# Designing a minibinder against a Vibrionaceae STAS-like domain-containing protein

The target is a STAS-like domain-containing protein from Vibrionaceae.

Target sequence: MKKKINVIKEFNEIPYGRYRFDAPGCEKTSGEIFREQFIRPILEDLTLEKLIIDFSDESLYGRSFLSEAIGGLIRKAYITKDEMAKKVEFIYPKETNQVQILVELSISESIYNSEPIGYEPDPTRNGTTNL

Starting minibinder: SEAEKFTSLSKKQLMEIAKQLTDLVMDPNLTIEQAKEKFLEKAKGFSETGQAFAQYLADRLNSPGVLADKDKASDAVLPALAQAVKALKAAQAQ

Structure prediction before any mutation:
Amino acid sequence: MKKKINVIKEFNEIPYGRYRFDAPGCEKTSGEIFREQFIRPILEDLTLEKLIIDFSDESLYGRSFLSEAIGGLIRKAYITKDEMAKKVEFIYPKETNQVQILVELSISESIYNSEPIGYEPDPTRNGTTNL
Amino acid sequence: SEAEKFTSLSKKQLMEIAKQLTDLVMDPNLTIEQAKEKFLEKAKGFSETGQAFAQYLADRLNSPGVLADKDKASDAVLPALAQAVKALKAAQAQ
């Protein structure tokens, strides 16, 4: 199976925030929500050959959003760096390399399985959910 | 709301103004205070509404915690942009 997600068209016009309760709107815009509701279900499909995450539409992507949406996949052990390199492709905006730099930094700095499933690094969140 | 003051700007203008601030905030050679100062100096060339929006965005950076942390500074600008875009869409729906 091959899947493509355009972040601006399919998720949110202005993605911002790390966790769903970080600021007003983050229940719809945050990296946690994108990771858990859009990416994770696709990665759990054993028939997945390629996932394309498309950032090419001109917008401003929050730094915490990118770190949690992409780096968080590795930190929560949903995918290894090696498997990500094989199965996940990114399309970046032509106007700037800033999104590419932030995504690549997020991947390189993330430690596999450093945030196990169910771990809540922000204790202000009530109840763990299987987002 | 204050975001309603900027609905004469297009979405493209709102995004372009916000991008100028976020680019300066992320510049490794600038402090967040310096980024804010350079941004407001550049904003003198904007329309009156553009200058007001630039000040509105810059005001998101005024707390000491935000001034000391580039991740928090970057994240502080984008919710304000999102509110302005929401107000613009609400005005266009009238």

Every structure and outcome here comes from computational prediction rather than measurement.

## S74->K and L81->V

Introduce S74->K and L81->V, and what you get is an improvement in predicted binding. Both sit in the binder's helix 6. S74 only grazes target R63, whereas the longer lysine lies against target L60 and G62 and hydrogen-bonds to Q98 and the Y61 backbone. Valine, meanwhile, nearly loses the leucine's contact with target I14. The lysine looks like the useful mutation, although the pose also shifts, pulling binder M26 off target R63. Both mutations enter the working design.

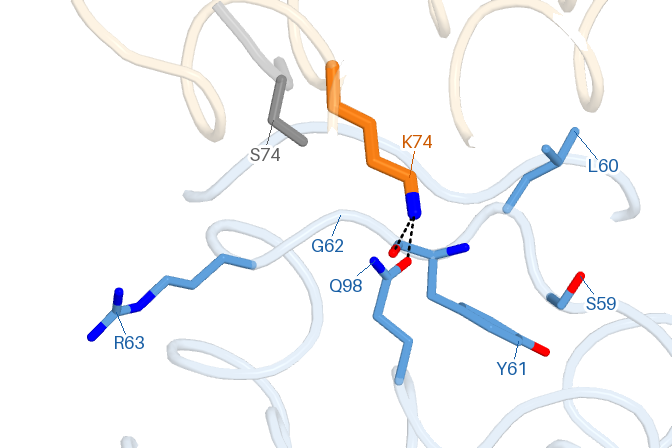
S74->K near target L60, Y61, G62 and Q98, with the old side chain gray, the new one orange and target residues blue. In every panel, a dashed line is a polar contact in that particular model; the text counts only contacts that most of the models share.

## M15->N and A18->F

Here the binder carries M15->N and A18->F in helix 2, and it falls far short of the working design in predicted binding. M15 had rested on target I14 and L60, with A18 just brushing L60. Asparagine is a poor substitute on that greasy surface, and phenylalanine may not fit, but the model cannot place this binder reliably, so both explanations are guesses.

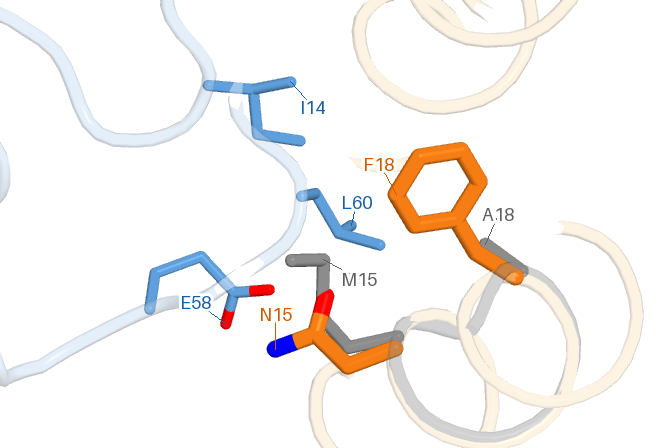
M15->N and A18->F laid onto the earlier design's pose, beside target I14, E58 and L60.

## G65->E and P79->R

Predicted binding after G65->E and P79->R is much stronger. In helix 6, P79 touches only target Y16. Arginine keeps that contact and reaches on to target P24 and L131, hydrogen-bonding to both backbones, as its long chain and guanidinium tip are well suited to do. E65, in helix 5, merely skims target G127 and T128, so I suspect arginine contributes more.

Nearby, binder D75 gains a hydrogen bond to the target's G17 backbone and binder A76 meets L131, while the binder's D71 salt bridge to target R63 and K74 bond to target Q98 disappear. This becomes the working design.

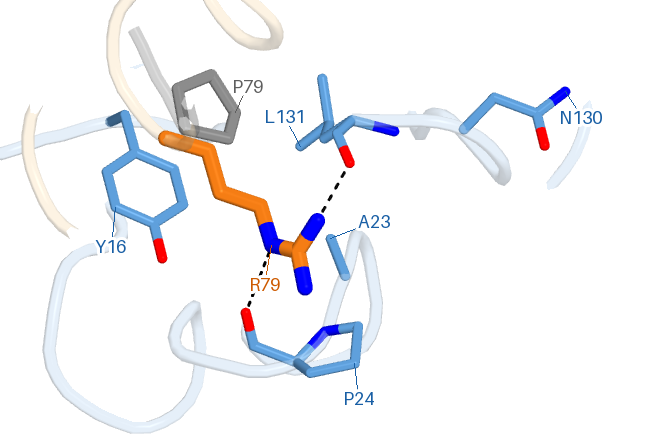
P79->R with target Y16, A23, P24 and L131.

## D71->K and D75->N

Make D71->K and D75->N, and predicted binding declines steeply, leaving no trustworthy pose. Binder D71 had lain against target R63, so lysine would bring two positive charges together. Binder D75 had hydrogen-bonded to target G17 and S64, and a neutral amide may accept those bonds less well. Either could be responsible.

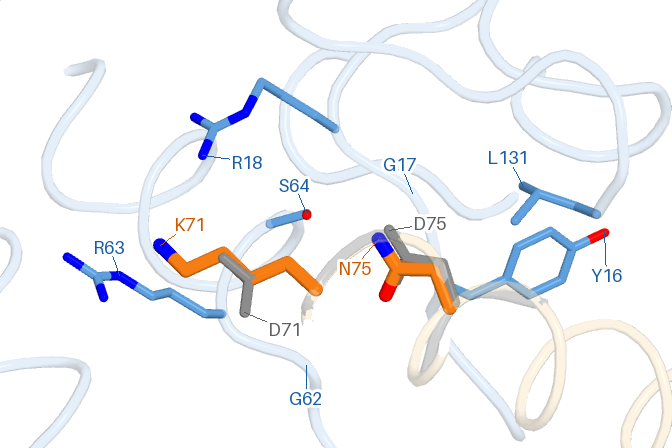
D71->K and D75->N laid onto the earlier design's pose, near target G17, R63 and S64.

## M15->L and L78->E

With M15->L and L78->E, the binder greatly underperforms the working design in modelled binding, and its placement is uncertain. Leucine at 15 preserves the hydrophobic character facing target I14 and L60. L78, however, had nestled against target Y16 and L60, and burying a carboxylate there should be costly, which makes glutamate the likelier culprit.

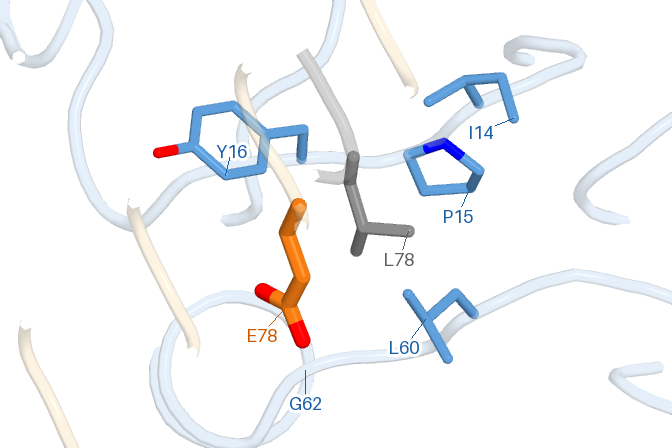
L78->E with target I14, Y16 and L60.

## R60->F and K74->R

Binding after R60->F and K74->R is predicted to be much weaker. The binder's R60, in helix 4, had only a glancing contact with target N130, and phenylalanine finds no stable partner. Arginine at 74 brushes several target residues but loses the lysine's Y61 backbone bond and G62 packing. Binder L78 also leaves target Y16. Positive charge alone seems insufficient at 74.

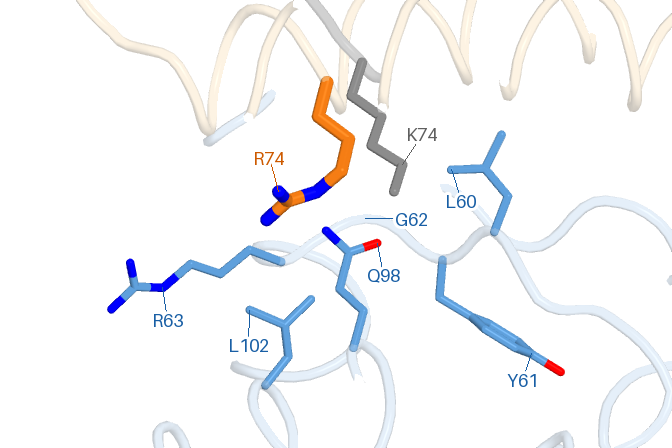
K74->R with target L60, Y61, G62 and R63.

## K11->N and K72->Q

Put in K11->N and K72->Q, and the result is a large decline in computed binding. K11, in helix 2, forms a salt bridge with target E13, which the short, neutral asparagine hardly reaches. Glutamine at 72 gives up the lysine's contact with target T128, and binder K74, D75 and A76 each lose a contact too. The D71 salt bridge to target R63 returns, evidently without compensating.

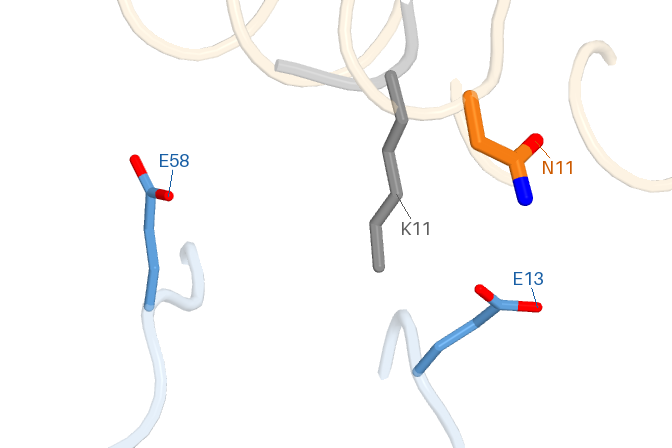
K11->N with target E13 and E58.

## D75->P and A82->S

This design carries D75->P and A82->S, and it trails far behind the working design in predicted binding. No dependable pose emerges. Proline cannot reproduce the aspartate's hydrogen bonds to target G17 and S64, and may distort helix 6. Serine adds a hydroxyl where alanine had fitted against target I14 and Y16.

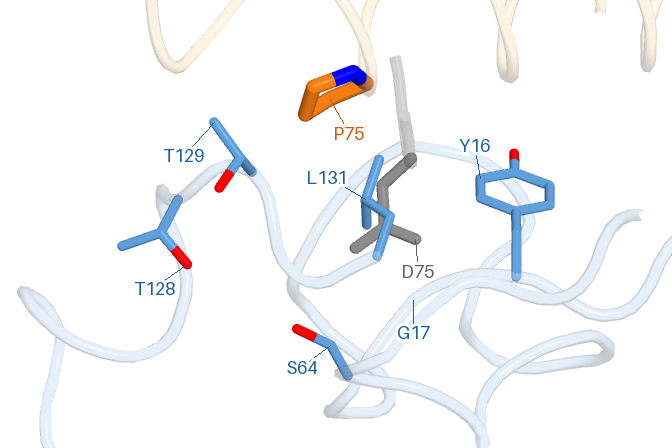
D75->P with target Y16, G17 and S64.

## E65->D and D75->Q

Modelled binding after E65->D and D75->Q is far weaker. Glutamine at 75 keeps the bond to the target's G17 backbone and touches L131, but loses S64. Binder R79 also loses its bond to the target's P24 backbone. D65 picks up target N130, to no apparent benefit. The longer, neutral residue at 75 may be upsetting the local hydrogen-bond network.

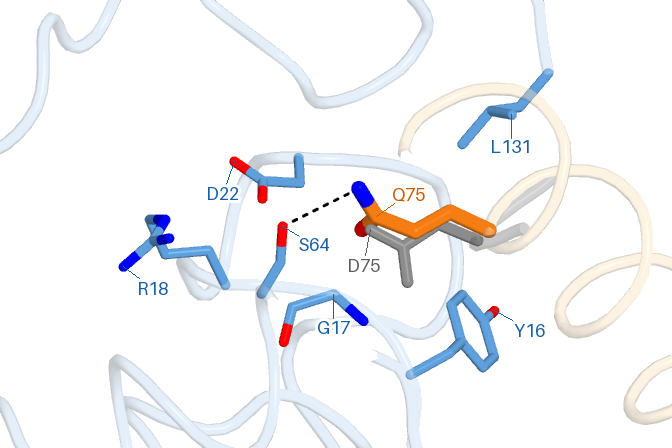
D75->Q with target G17, S64 and L131.

## R79->Q and A82->L

Introduce R79->Q and A82->L, and predicted binding drops sharply. Glutamine retains target Y16 but loses everything arginine had with P24 and L131. Leucine at 82 touches target I14 but no longer Y16, and the pose shifts, perhaps because there is room for little more than a methyl group.

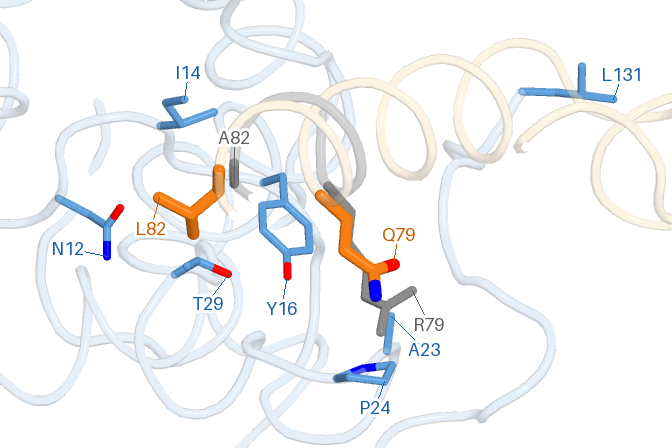
R79->Q and A82->L with target I14, Y16, P24 and L131.

## T22->N and R79->V

Carrying T22->N and R79->V, the binder does much worse than the working design in predicted binding. Asparagine, in helix 2, makes fuller contact with target L60 than threonine did. Valine, though, reaches only target Y16 and has no side-chain hydrogen-bond donor. The binder's D75 bond to target G17 and A76 contact with L131 also go, suggesting that arginine helps seat its neighbors.

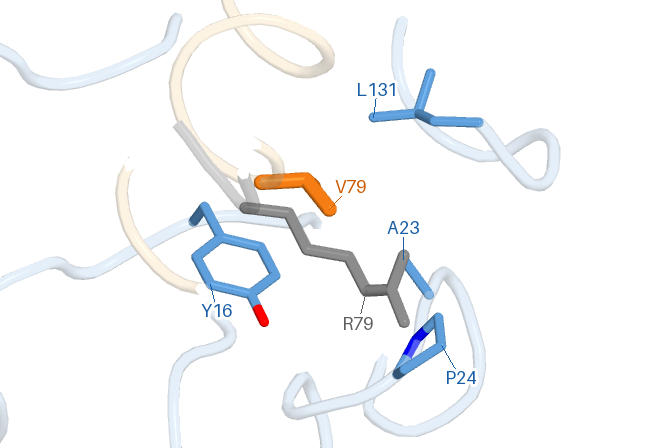
R79->V with target Y16, P24 and L131.

## D71->W and K74->A

Computed binding after D71->W and K74->A is much weaker. Tryptophan stays against target R63 and extends to L102, but alanine loses the Y61 backbone bond and G62 contact entirely. Binder K19, D75 and A76 lose contacts as well. The added aromatic surface apparently cannot replace the lysine, and may itself disturb the fit.

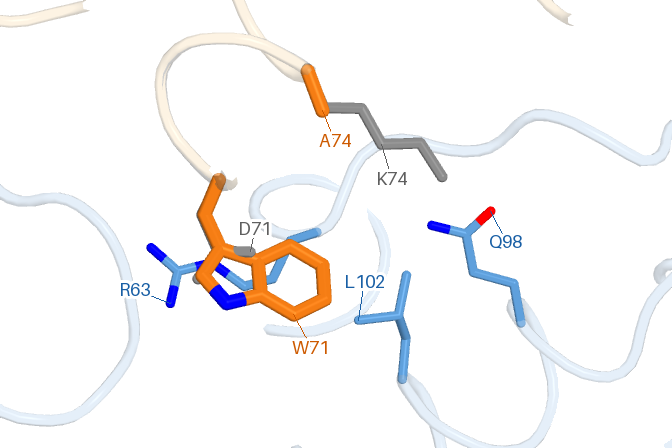
D71->W and K74->A near target R63, Q98 and L102, with the old binder laid onto the new pose.

## E65->K and R79->K

Swap in E65->K and R79->K, and what follows is a large fall in predicted binding. K65 loses the glutamate's faint contact with target G127 and T128. K79 preserves the charge yet contacts only target Y16, losing P24 and L131. That points to arginine's reach and multiple hydrogen-bond donors, although the charge reversal at 65 could contribute.

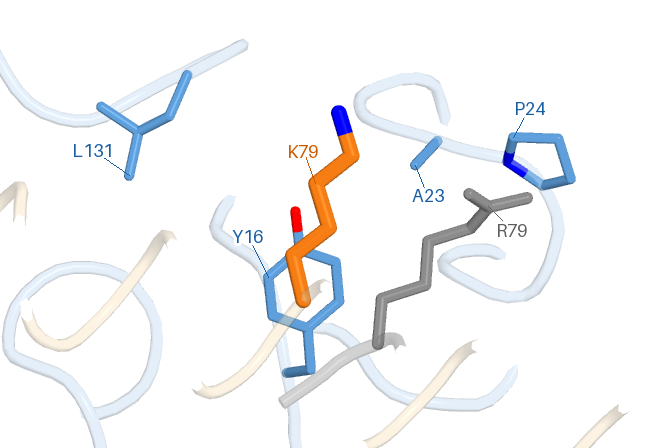
R79->K with target Y16, P24 and L131.

## K11->E and A76->V

The binder with K11->E and A76->V lags well behind the working design in modelled binding, and cannot be docked with confidence. Glutamate would turn the salt bridge with target E13 into a repulsion. Valine, bulkier and less helix-friendly than alanine, may also crowd target L131.

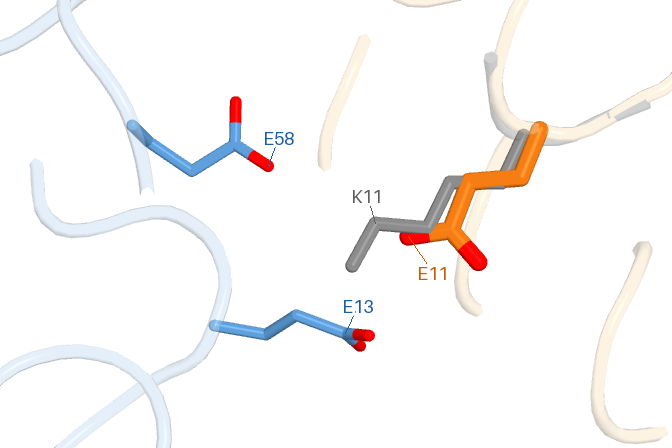
K11->E laid onto the earlier design's pose, beside target E13 and E58.

## K72->I and L78->F

Binding after K72->I and L78->F is expected to be far weaker, again without a reliable pose. Isoleucine replaces a flexible lysine that had leaned on target T128. Phenylalanine keeps 78 hydrophobic, but its rigid ring may not fit against target Y16 and L60. Taken with the glutamate design, this hints that both shape and polarity matter there.

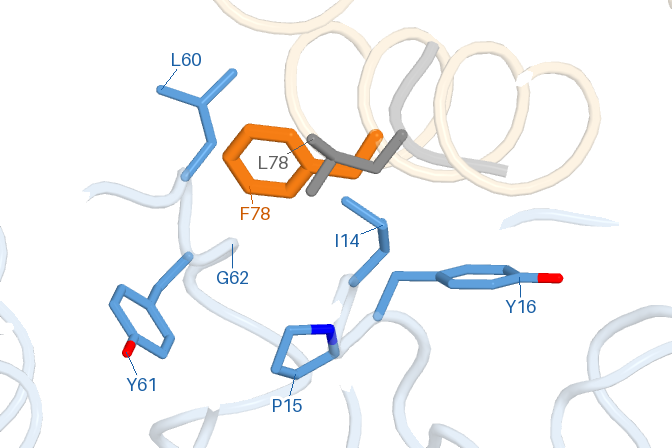
L78->F with target Y16, L60 and Y61.

## E65->D and R79->F

Introduce E65->D and R79->F, and predicted binding declines heavily. D65 holds no lasting target contact this time. Phenylalanine lies against target Y16 and A23 but loses P24 and L131, and binder D75 lets go of target G17. Aromatic packing seems a poor exchange for arginine's backbone hydrogen bonds.

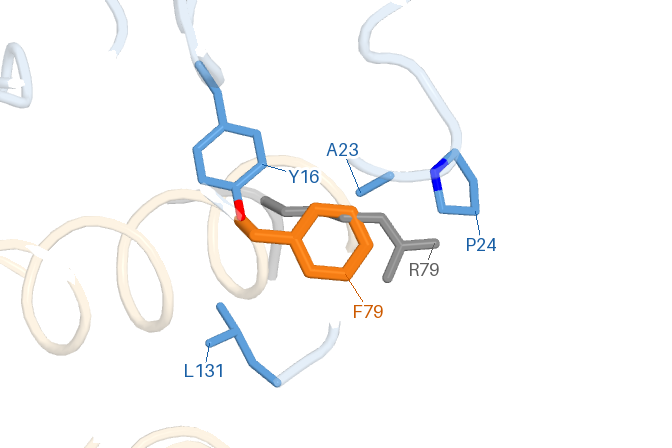
R79->F with target Y16, A23, P24 and L131.

## E65->M and V81->L

With E65->M and V81->L, the binder outperforms the working design in predicted binding. Methionine settles against target T128, which glutamate only skimmed, and the restored leucine regains proper contact with target I14. Binder M15 loses target L60. Both mutations add nonpolar packing, and either could account for the gain. Both are kept.

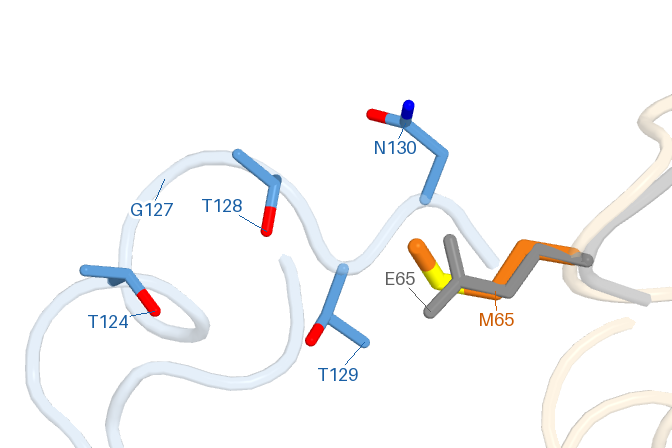
E65->M with target G127, T128 and T129.

## The final design

The design with E65->M and V81->L is the best of the run, predicted to bind far better than the start, with a confidently modelled interface. Its net mutations are G65->M, S74->K and P79->R.

Final sequence: SEAEKFTSLSKKQLMEIAKQLTDLVMDPNLTIEQAKEKFLEKAKGFSETGQAFAQYLADRLNSPMVLADKDKAKDAVLRALAQAVKALKAAQAQ

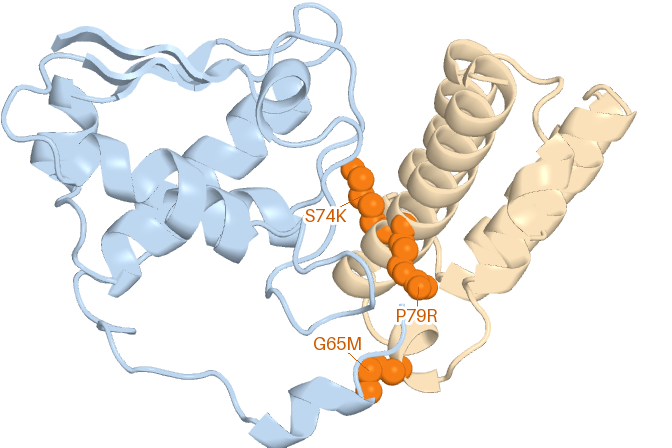
The final complex, with the target pale blue, the binder pale orange and side chains that differ from the start as orange spheres.

## What this target wants

The predictions favor an interface carried mainly by binder helix 6, though mutations always came in pairs, so individual preferences are inferences. The target's I14, Y16 and L60 form a hydrophobic patch that suits leucine at binder positions 78 and 81, a small alanine at 82 and valine at 85. Binder A76 and M65 add nonpolar contacts with target L131 and T128, while M15 and K19 support the interface from helix 2.

Around this patch, the models favor specific polar side chains: binder K74 for the target's Y61 backbone, D75 for G17 and S64, and R79 lying on Y16 and bonding to the P24 backbone. Binder K11 and K89 both pair with target E13, and D71 rests against target R63.

The predictions argue against charge or extra bulk at 78, enlarging 82, reversing the charge at 11 or 71, and replacing K74, D75 or R79. Even close chemical relatives at those last three positions appear only in much poorer designs, suggesting that reach and hydrogen-bond geometry matter alongside charge.